# Tuning a minibinder against a lipocalin-family protein

Our target was a lipocalin/cytosolic fatty-acid binding domain-containing protein from Obtectomera, with this sequence: MAYLGKQYKYVRSENFEEFVNSCGLSEEQAKGYINFKPCQKLMKDGDRYVYTTTSDQWNRELVFKSGVEFDERIGDFDSKTVITVDGNVMTQVQKFDDGKVITFKREFNGNDLVVTITNSSWDGVAKRFYKV

We began with this 93-residue minibinder: SLAELARRTEAAAEELAAKVENLPDEAVFSDSIELGDYVVSIEKYKGGTVELSLREKATGKMVFVLRSRKVISLKEQVERLGRFVRNTSLFEQ

A model of the two together, with the target as the first chain:
Amino acid sequence: MAYLGKQYKYVRSENFEEFVNSCGLSEEQAKGYINFKPCQKLMKDGDRYVYTTTSDQWNRELVFKSGVEFDERIGDFDSKTVITVDGNVMTQVQKFDDGKVITFKREFNGNDLVVTITNSSWDGVAKRFYKV
Amino acid sequence: SLAELARRTEAAAEELAAKVENLPDEAVFSDSIELGDYVVSIEKYKGGTVELSLREKATGKMVFVLRSRKVISLKEQVERLGRFVRNTSLFEQ
Repeated sequence: MAYLGKQYKYVRSENFEEFVNSCGLSEEQAKGYINFKPCQKLMKDGDRYVYTTTSDQWNRELVFKSGVEFDERIGDFDSKTVITVDGNVMTQVQKFDDGKVITFKREFNGNDLVVTITNSSWDGVAKRFYKV
Repeated sequence: SLAELARRTEAAAEELAAKVENLPDEAVFSDSIELGDYVVSIEKYKGGTVELSLREKATGKMVFVLRSRKVISLKEQVERLGRFVRNTSLFEQ
């Protein structure tokens, strides 16, 4: 998979502020997410993946197996999260206690990465665009 | 020195990991150790997910976060934090 190990840099978004505002976060938390524009990288080591988001001041790593549930905390909300990697598509589904479902679909197309974001409590679609 | 900070960070993370290592999956646990301007924290979720993190004390900004649900060992989580500290430019300022 040729996209593994490449660092995808943030380019732009569509409807992302509207998505963040749909999430029920505090104003301060929402501003943090709206301004969060890290690079992204996916690595594979055997049957495990390392998903890394980085900026000049941050390094966040998540180690997972495709299809295996784990816990996340988003603001003050806890989710049960599954990430599935299938070819060039990485799909992250976050399920919250209130029934809300947030989905990040990451499509790695050569030097381009497009992230499509939906929220079950919101009727819009957001996108974020990245490139090497 | 950066090597000394990495050793202190790893030692703190090892201490925190030891508190989690033998807990049953249903246990919830969190603890932290302050290291100067930084805080090393561990959080165990019900179901076995463990988050190891390093944050700036003054701002609360998370400069390193590693989550895994039994995909990597606690020893490996500690090693990855130490590696991050040795390789980052954040502490050279």

The site lay mostly on target strands, centred on N59 to V63, with R48 and the stretch from E69 to R73 nearby. The starting binder paired its fourth strand with that central segment, while its second helix and neighbouring strands and loops supplied further contacts.

Every structure here was generated by a model, and every effect on binding was computed from those structures, not measured. A script chose the mutations, and each mutant was compared with its parent, the best design up to that point.

## 1. L66A

Predicted binding by the L66A mutant trailed far behind the parent's. The binder's L66, on strand 4, had rested against target E61, and with alanine there the model found no reliable pose. In this arrangement, a methyl group may have been too small to support the paired strands.

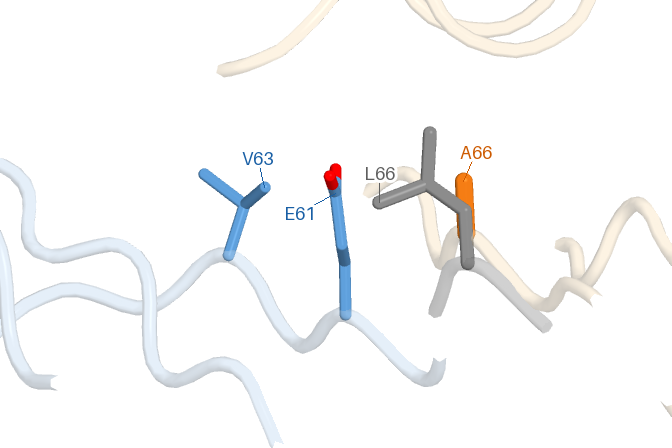
L66A is overlaid on the parent's pose near target E61 and V63, with the old side chain gray, the new one orange and target residues blue. Here and below, any dashes link polar atoms that lie close in one sampled model; only those that persist from model to model count as bonds in the text.

## 2. R80Q

Against the parent, R80Q likely lost on binding, and heavily. On helix 2, the binder's R80 had formed a salt bridge with target E61, despite sitting near the target's positive R48. Neutral glutamine left the docking uncertain, suggesting that the attraction was worth more than the repulsion cost.

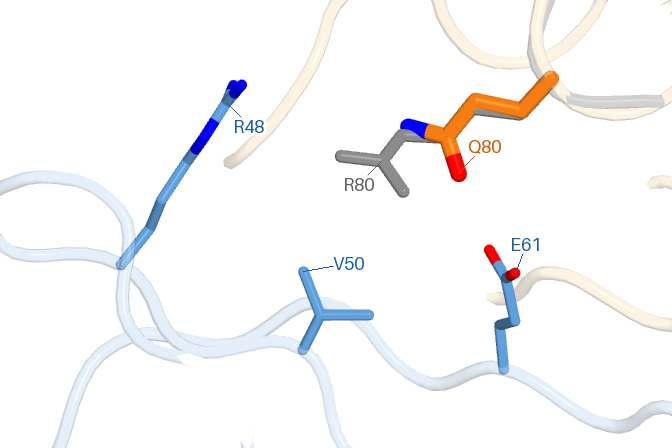
R80Q is overlaid on the parent's pose beside target R48, V50 and E61.

## 3. E76R

With E76R included, the binder was predicted to underperform the parent badly. Its E76, also on helix 2, had been salt-bridged to target R48. Reversing the charge presumably turned attraction into repulsion, and no convincing complex emerged.

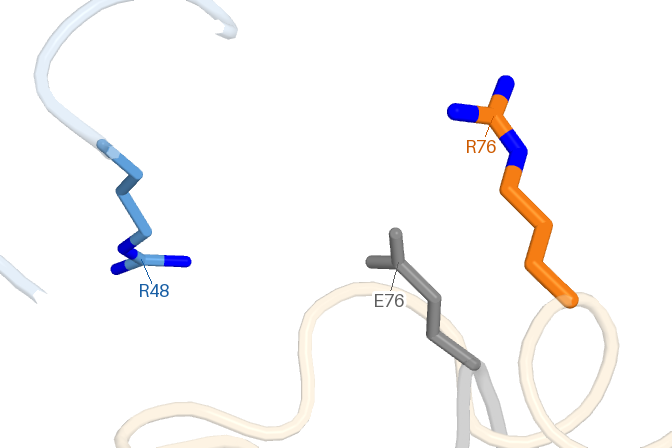
E76R is shown with target R48.

## 4. K61V

For K61V, the model expected binding to fall steeply. The binder's K61, on strand 4, had lain against target W58, and the mutant had no dependable placement. Lysine's long chain can stretch along an aromatic ring, which short, branched valine may have been unable to match.

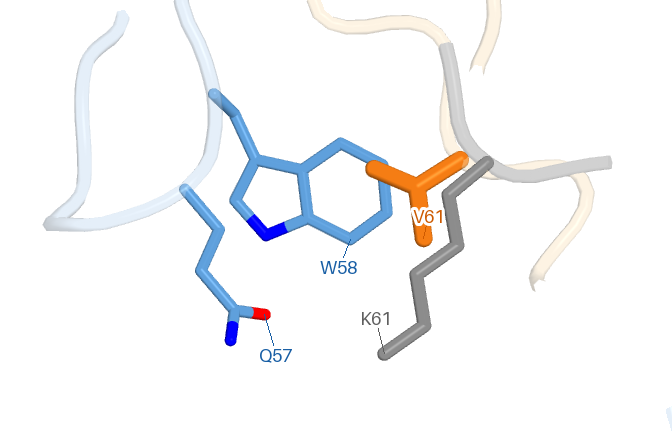
K61V is overlaid on the parent's pose beside target Q57 and W58.

## 5. V65A/R67Q

Judged against the parent, the V65A/R67Q mutant's predicted hold was looser. On binder strand 4, V65 had paired its backbone with target N59 and E61 and touched R60, while R67 had paired with target E61 and V63 and touched L62.

The mutant's pose was uncertain. Alanine and glutamine can make the same backbone bonds, so poorer packing or weaker strand preference was a plausible cause, from either mutation.

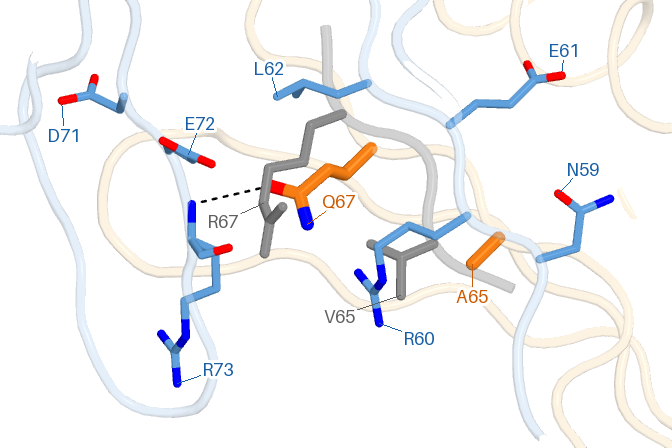
V65A/R67Q is shown with target N59 to L62 and D71 to R73.

## 6. R80Y/L90Q

Modelled binding by R80Y/L90Q fell well short of the parent's. The binder gave up both the charge that had paired with target E61 and a loop leucine that had leaned on target Q57, and it no longer docked convincingly. That echoed R80Q, though L90Q could have contributed.

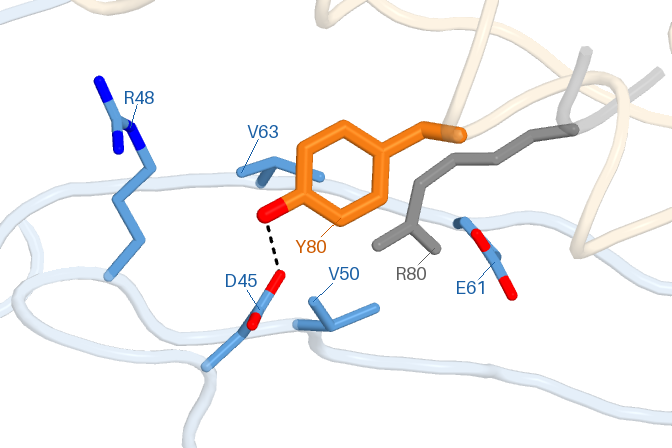
R80Y is shown among target D45, R48, V50, E61 and V63.

## 7. T49V

Against the parent, T49V likely lost on binding by a wide margin. The binder's T49, on strand 3, had nestled against target D71, hydrogen-bonding to both its backbone and side chain. Valine has nearly the same shape but no hydroxyl, so the lack of a trustworthy pose pointed to a need for that polar group.

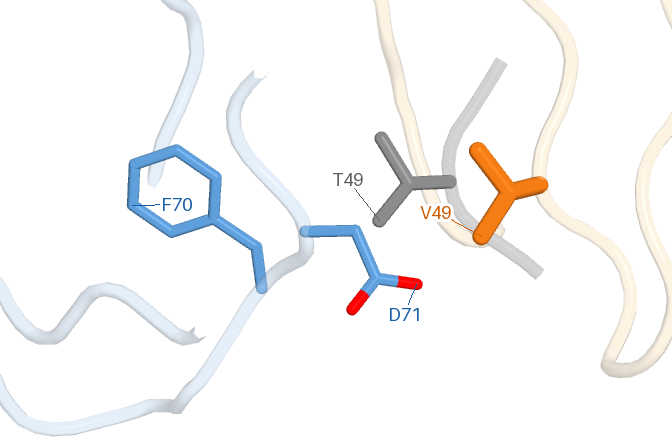
T49V is shown beside target F70 and D71.

## 8. L66M/S68H

Carrying L66M/S68H, the binder was expected to do much worse than the parent. On its strand 4, L66 had touched target E61, and S68 had only grazed target V63. The model could not settle on a complex. Methionine may have packed differently, or histidine may have crowded the strand, and this mutant could not tell us which.

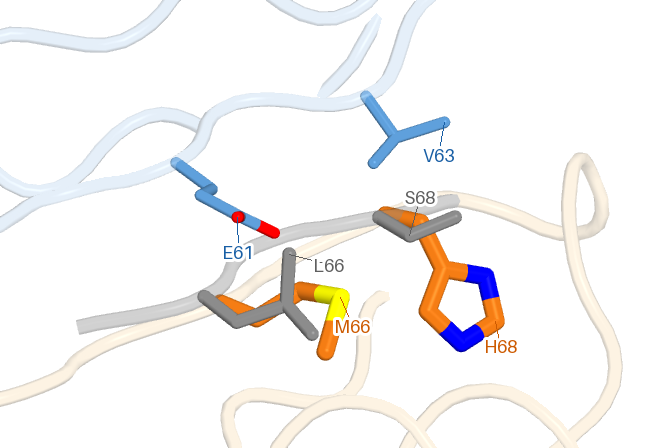
L66M/S68H is shown near target E61 and V63.

## 9. F64V

For F64V, the model expected binding to rise sharply. The binder's F64, on strand 4, had scarcely reached target N59 and E61. Valine formed backbone hydrogen bonds with both and packed against target R60, taking over the role of binder V65.

Notice that the pairing slid by one residue. Binder M62 now paired with target Q57 and N59, and binder L66 with target E61 and V63. Elsewhere, binder Y45 gained contact with target E72, while binder T49 kept its bond to the target's D71 backbone but lost the one to its side chain. Compact, strand-favouring valine probably allowed an alignment that the bulky ring had hindered. This mutant became the parent.

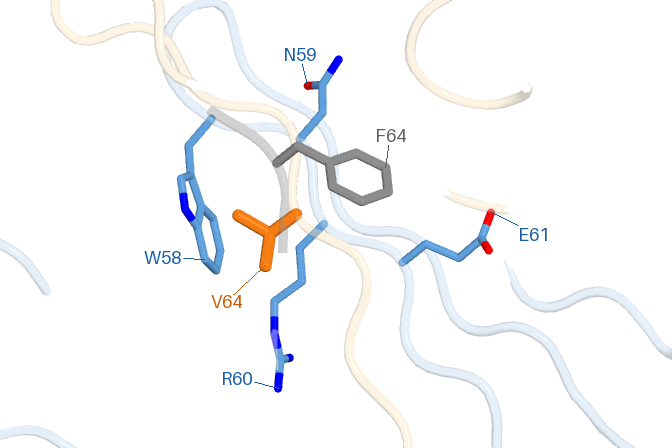
F64V is shown alongside target W58, N59, R60 and E61.

## 10. L66A

Judged against the new parent, L66A's predicted hold was neither firmer nor looser. Alanine kept the backbone bonds to target E61 and V63 but lost leucine's packing on target L62. Binder E51 gained a salt bridge to target R60, perhaps compensating, while binder Y45 left target E72.

So a mutation that had been very costly was now tolerated, apparently because the shift had changed this position's job. We kept the parent.

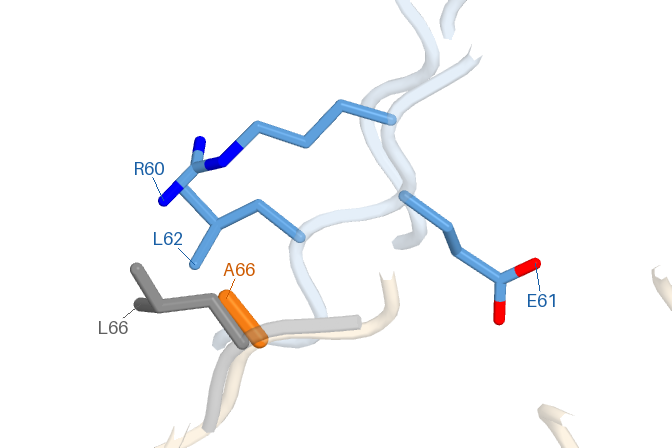
L66A is shown beside target R60, E61 and L62.

## 11. M62I

Predicted binding by M62I lagged far behind the parent's. The binder's M62 had joined strand 4 to target Q57 and N59 through backbone bonds, and the mutant gave no credible pose. Isoleucine usually suits strands, but its branch close to the backbone may have fitted worse here than flexible methionine.

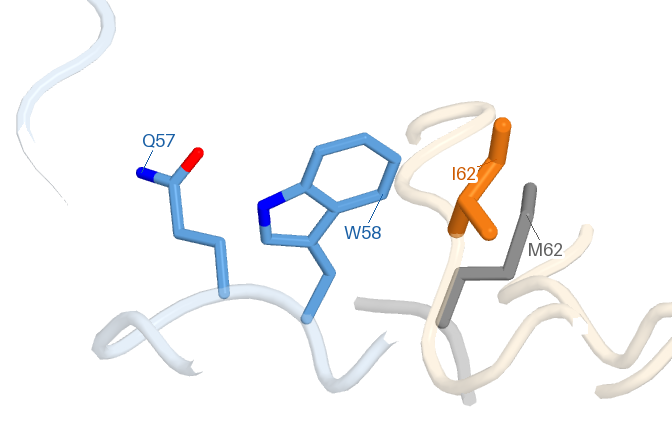
M62I is shown near target Q57 and W58.

## 12. L90D

Against the parent, L90D likely lost on binding. The binder's loop residue L90 had packed against target D56 and Q57, whereas aspartate merely brushed target N59. The backbone bond from binder L66 to target V63 also disappeared. A short, acidic side chain was probably a poor replacement for a greasy one, especially near the target's acidic D56.

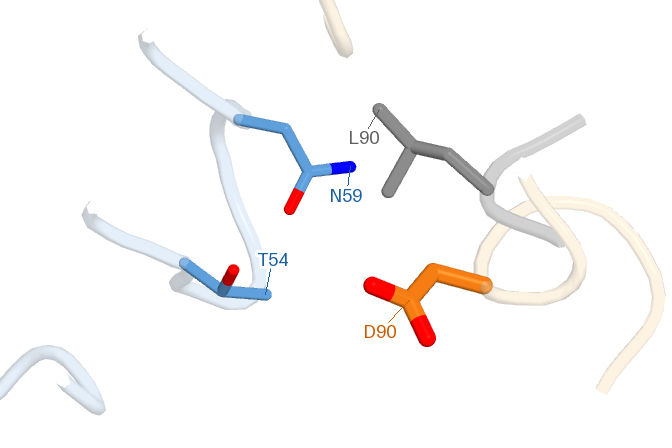
L90D is shown near target T54 and N59, with the parent overlaid on the mutant's pose.

## 13. T49Y/R80W

With T49Y/R80W in place, the binder was predicted to fall far below the parent. Its Y49 spread over target D71, E72 and R73 but lacked threonine's hydrogen bond to the D71 backbone. Its W80 touched target D45 and V50, giving up arginine's salt bridges to target D45 and E61. Aromatic packing seemed a poor trade for those polar contacts, though we could not divide the blame.

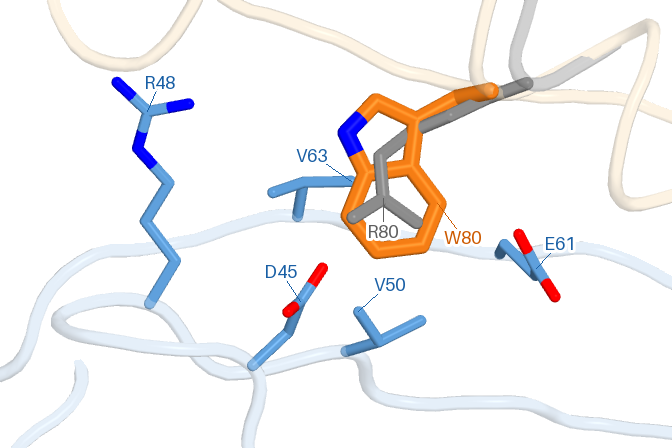
R80W is shown among target D45, R48, V50, E61 and V63.

## 14. L66F

For L66F, the model expected a large drop in binding. The binder's L66 had packed on target L62 while pairing with E61 and V63, and phenylalanine left no well-defined complex. Since alanine had been tolerated in this same parent, the ring was probably too bulky.

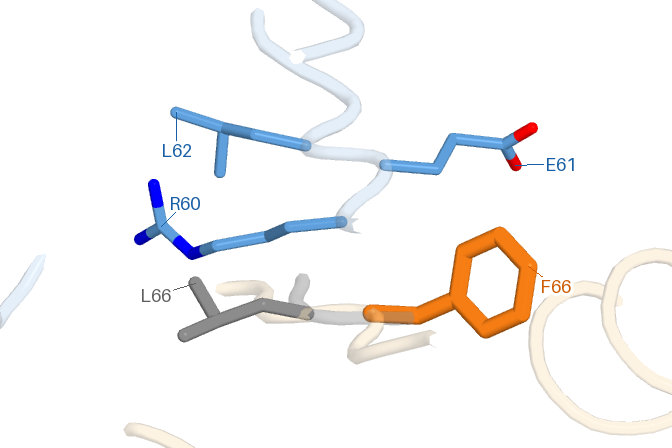
L66F is overlaid on the parent's pose beside target R60, E61 and L62.

## 15. G60V/I72L

The modelled hold of G60V/I72L was about as firm as the parent's. On binder strand 4, V60 only skimmed target Q57, as glycine had. The binder's loop residue L72 kept isoleucine's contact with target V63 but lost that with R48. Like-charge encounters of binder E76 with target D45 and binder R80 with target R48 also vanished, possibly offsetting the loss. The parent stayed.

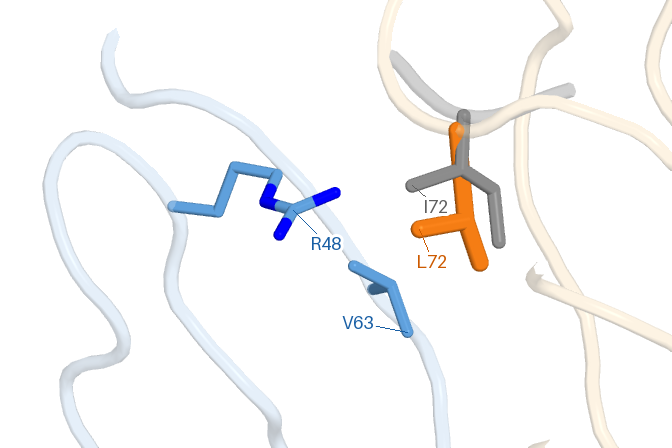
I72L is shown beside target R48 and V63.

## 16. F84L

Predicted binding by F84L surpassed the parent's. On helix 2, the binder's F84 had touched target T52, N59, R60 and E61, and leucine retained only N59 and E61. Farther along, however, binder S68 gained backbone pairing with target V63 and packing on target F64. The smaller side chain may have let the strands close together more fully. We carried F84L forward.

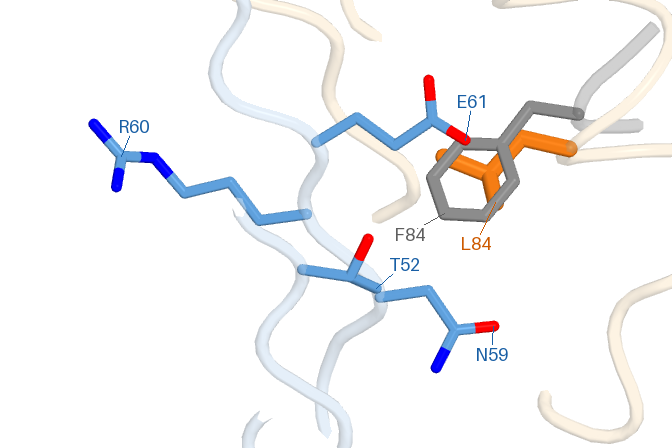
F84L is shown with target T52, N59, R60 and E61.

## 17. G60H/L90Y

Against the parent, G60H/L90Y likely lost a great deal of binding. Binder H60 made no lasting target contact, and binder Y90 touched only target Q57, where leucine had covered D56 through N59.

Binder M62 and V64 also lost backbone bonds, while binder V63 and V65 paired with target N59 again. Either larger side chain might have pushed the strand back toward its starting alignment.

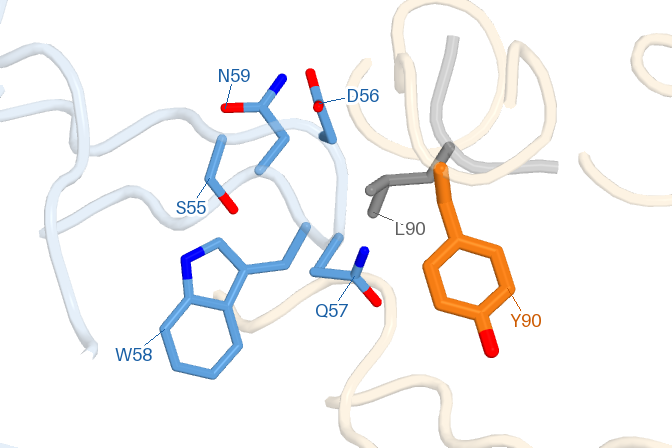
L90Y is shown beside target S55 to N59.

## 18. L66A/L90M

With L66A/L90M included, the binder was expected to outbind the parent. Its A66 kept the backbone pairing and the contact with target L62, losing that with F70. Its M90 packed more narrowly than leucine, on target W58 and N59. The salt bridge from binder E51 to target R60 returned, while that from binder E43 to target R73 was lost.

Alanine may have made room, and methionine may have adapted to the tryptophan. L66A alone had tied, but in an earlier parent, so neither mutation could take sole credit. Both were kept.

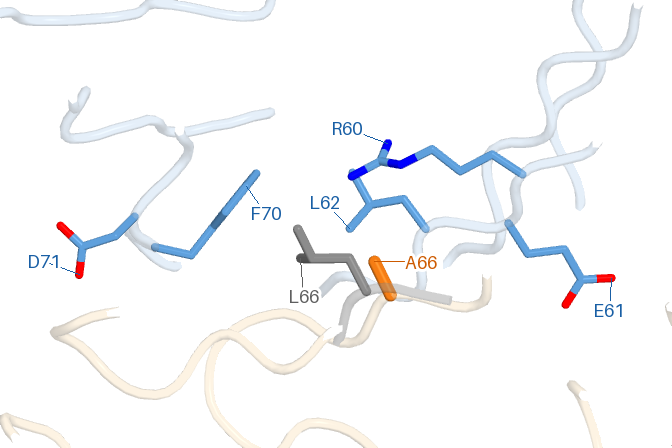
L66A is shown with target R60, E61, L62, F70 and D71.

## 19. G47R/E56H

For G47R/E56H, the model expected binding to rise. The binder's loop residue G47 had hardly touched target D71, whereas arginine formed salt bridges with target E69 and D71. Binder position 56, on strand 3, had no persistent target contact before or after. The new charge pairing was the likelier explanation, though it was never tested alone. We kept both mutations.

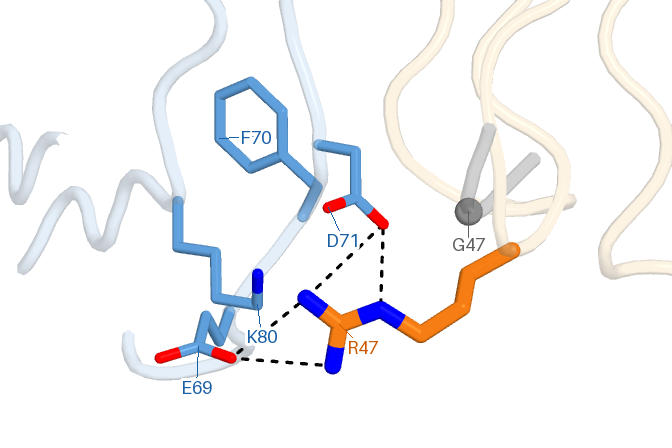
G47R is shown with target E69, F70, D71 and K80.

## What this target wanted

The best design combined G47R, E56H, F64V, L66A, F84L and L90M. It had a confidently modelled interface and was predicted to bind far better than the start.

Its sequence was: SLAELARRTEAAAEELAAKVENLPDEAVFSDSIELGDYVVSIEKYKRGTVELSLRHKATGKMVVVARSRKVISLKEQVERLGRLVRNTSMFEQ

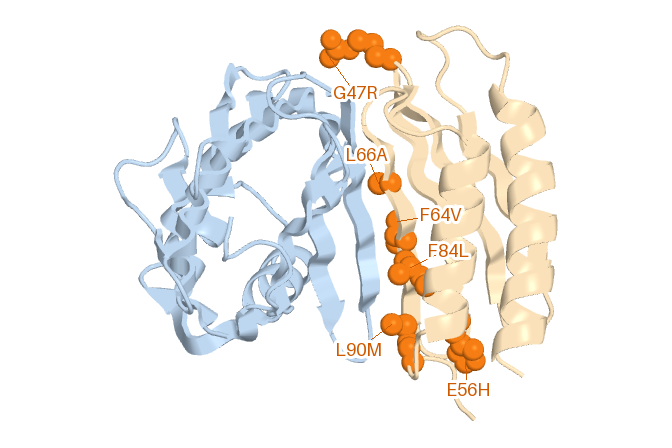
The final complex is shown with the target pale blue, the binder pale orange and side chains that differ from the start as orange spheres.

Above all, the predictions favoured backbone pairing of binder positions 62, 64, 66 and 68 along target Q57 to V63. That went with flexible methionine at 62, compact valine at 64, and alanine or leucine at 66 once the strand had shifted. Around this core, they favoured moderately sized nonpolar residues on the binder: leucine at 84 against target N59 and E61, and leucine or methionine at 90 near target Q57 and W58.

The preferred polar contacts came from binder R80 to target D45 and E61, from binder T49 to the target's D71 backbone, and probably from binder R47 to target E69 and D71. Binder E51 also paired with target R60.

The predictions argued against aromatic rings at binder positions 64 and 66, isoleucine at 62, aspartate at 90, and losing T49's hydroxyl or R80's charge. Valine at 61 and arginine at 76 also fared badly, but were tried only in the starting alignment, and L66A showed how much a verdict could depend on that.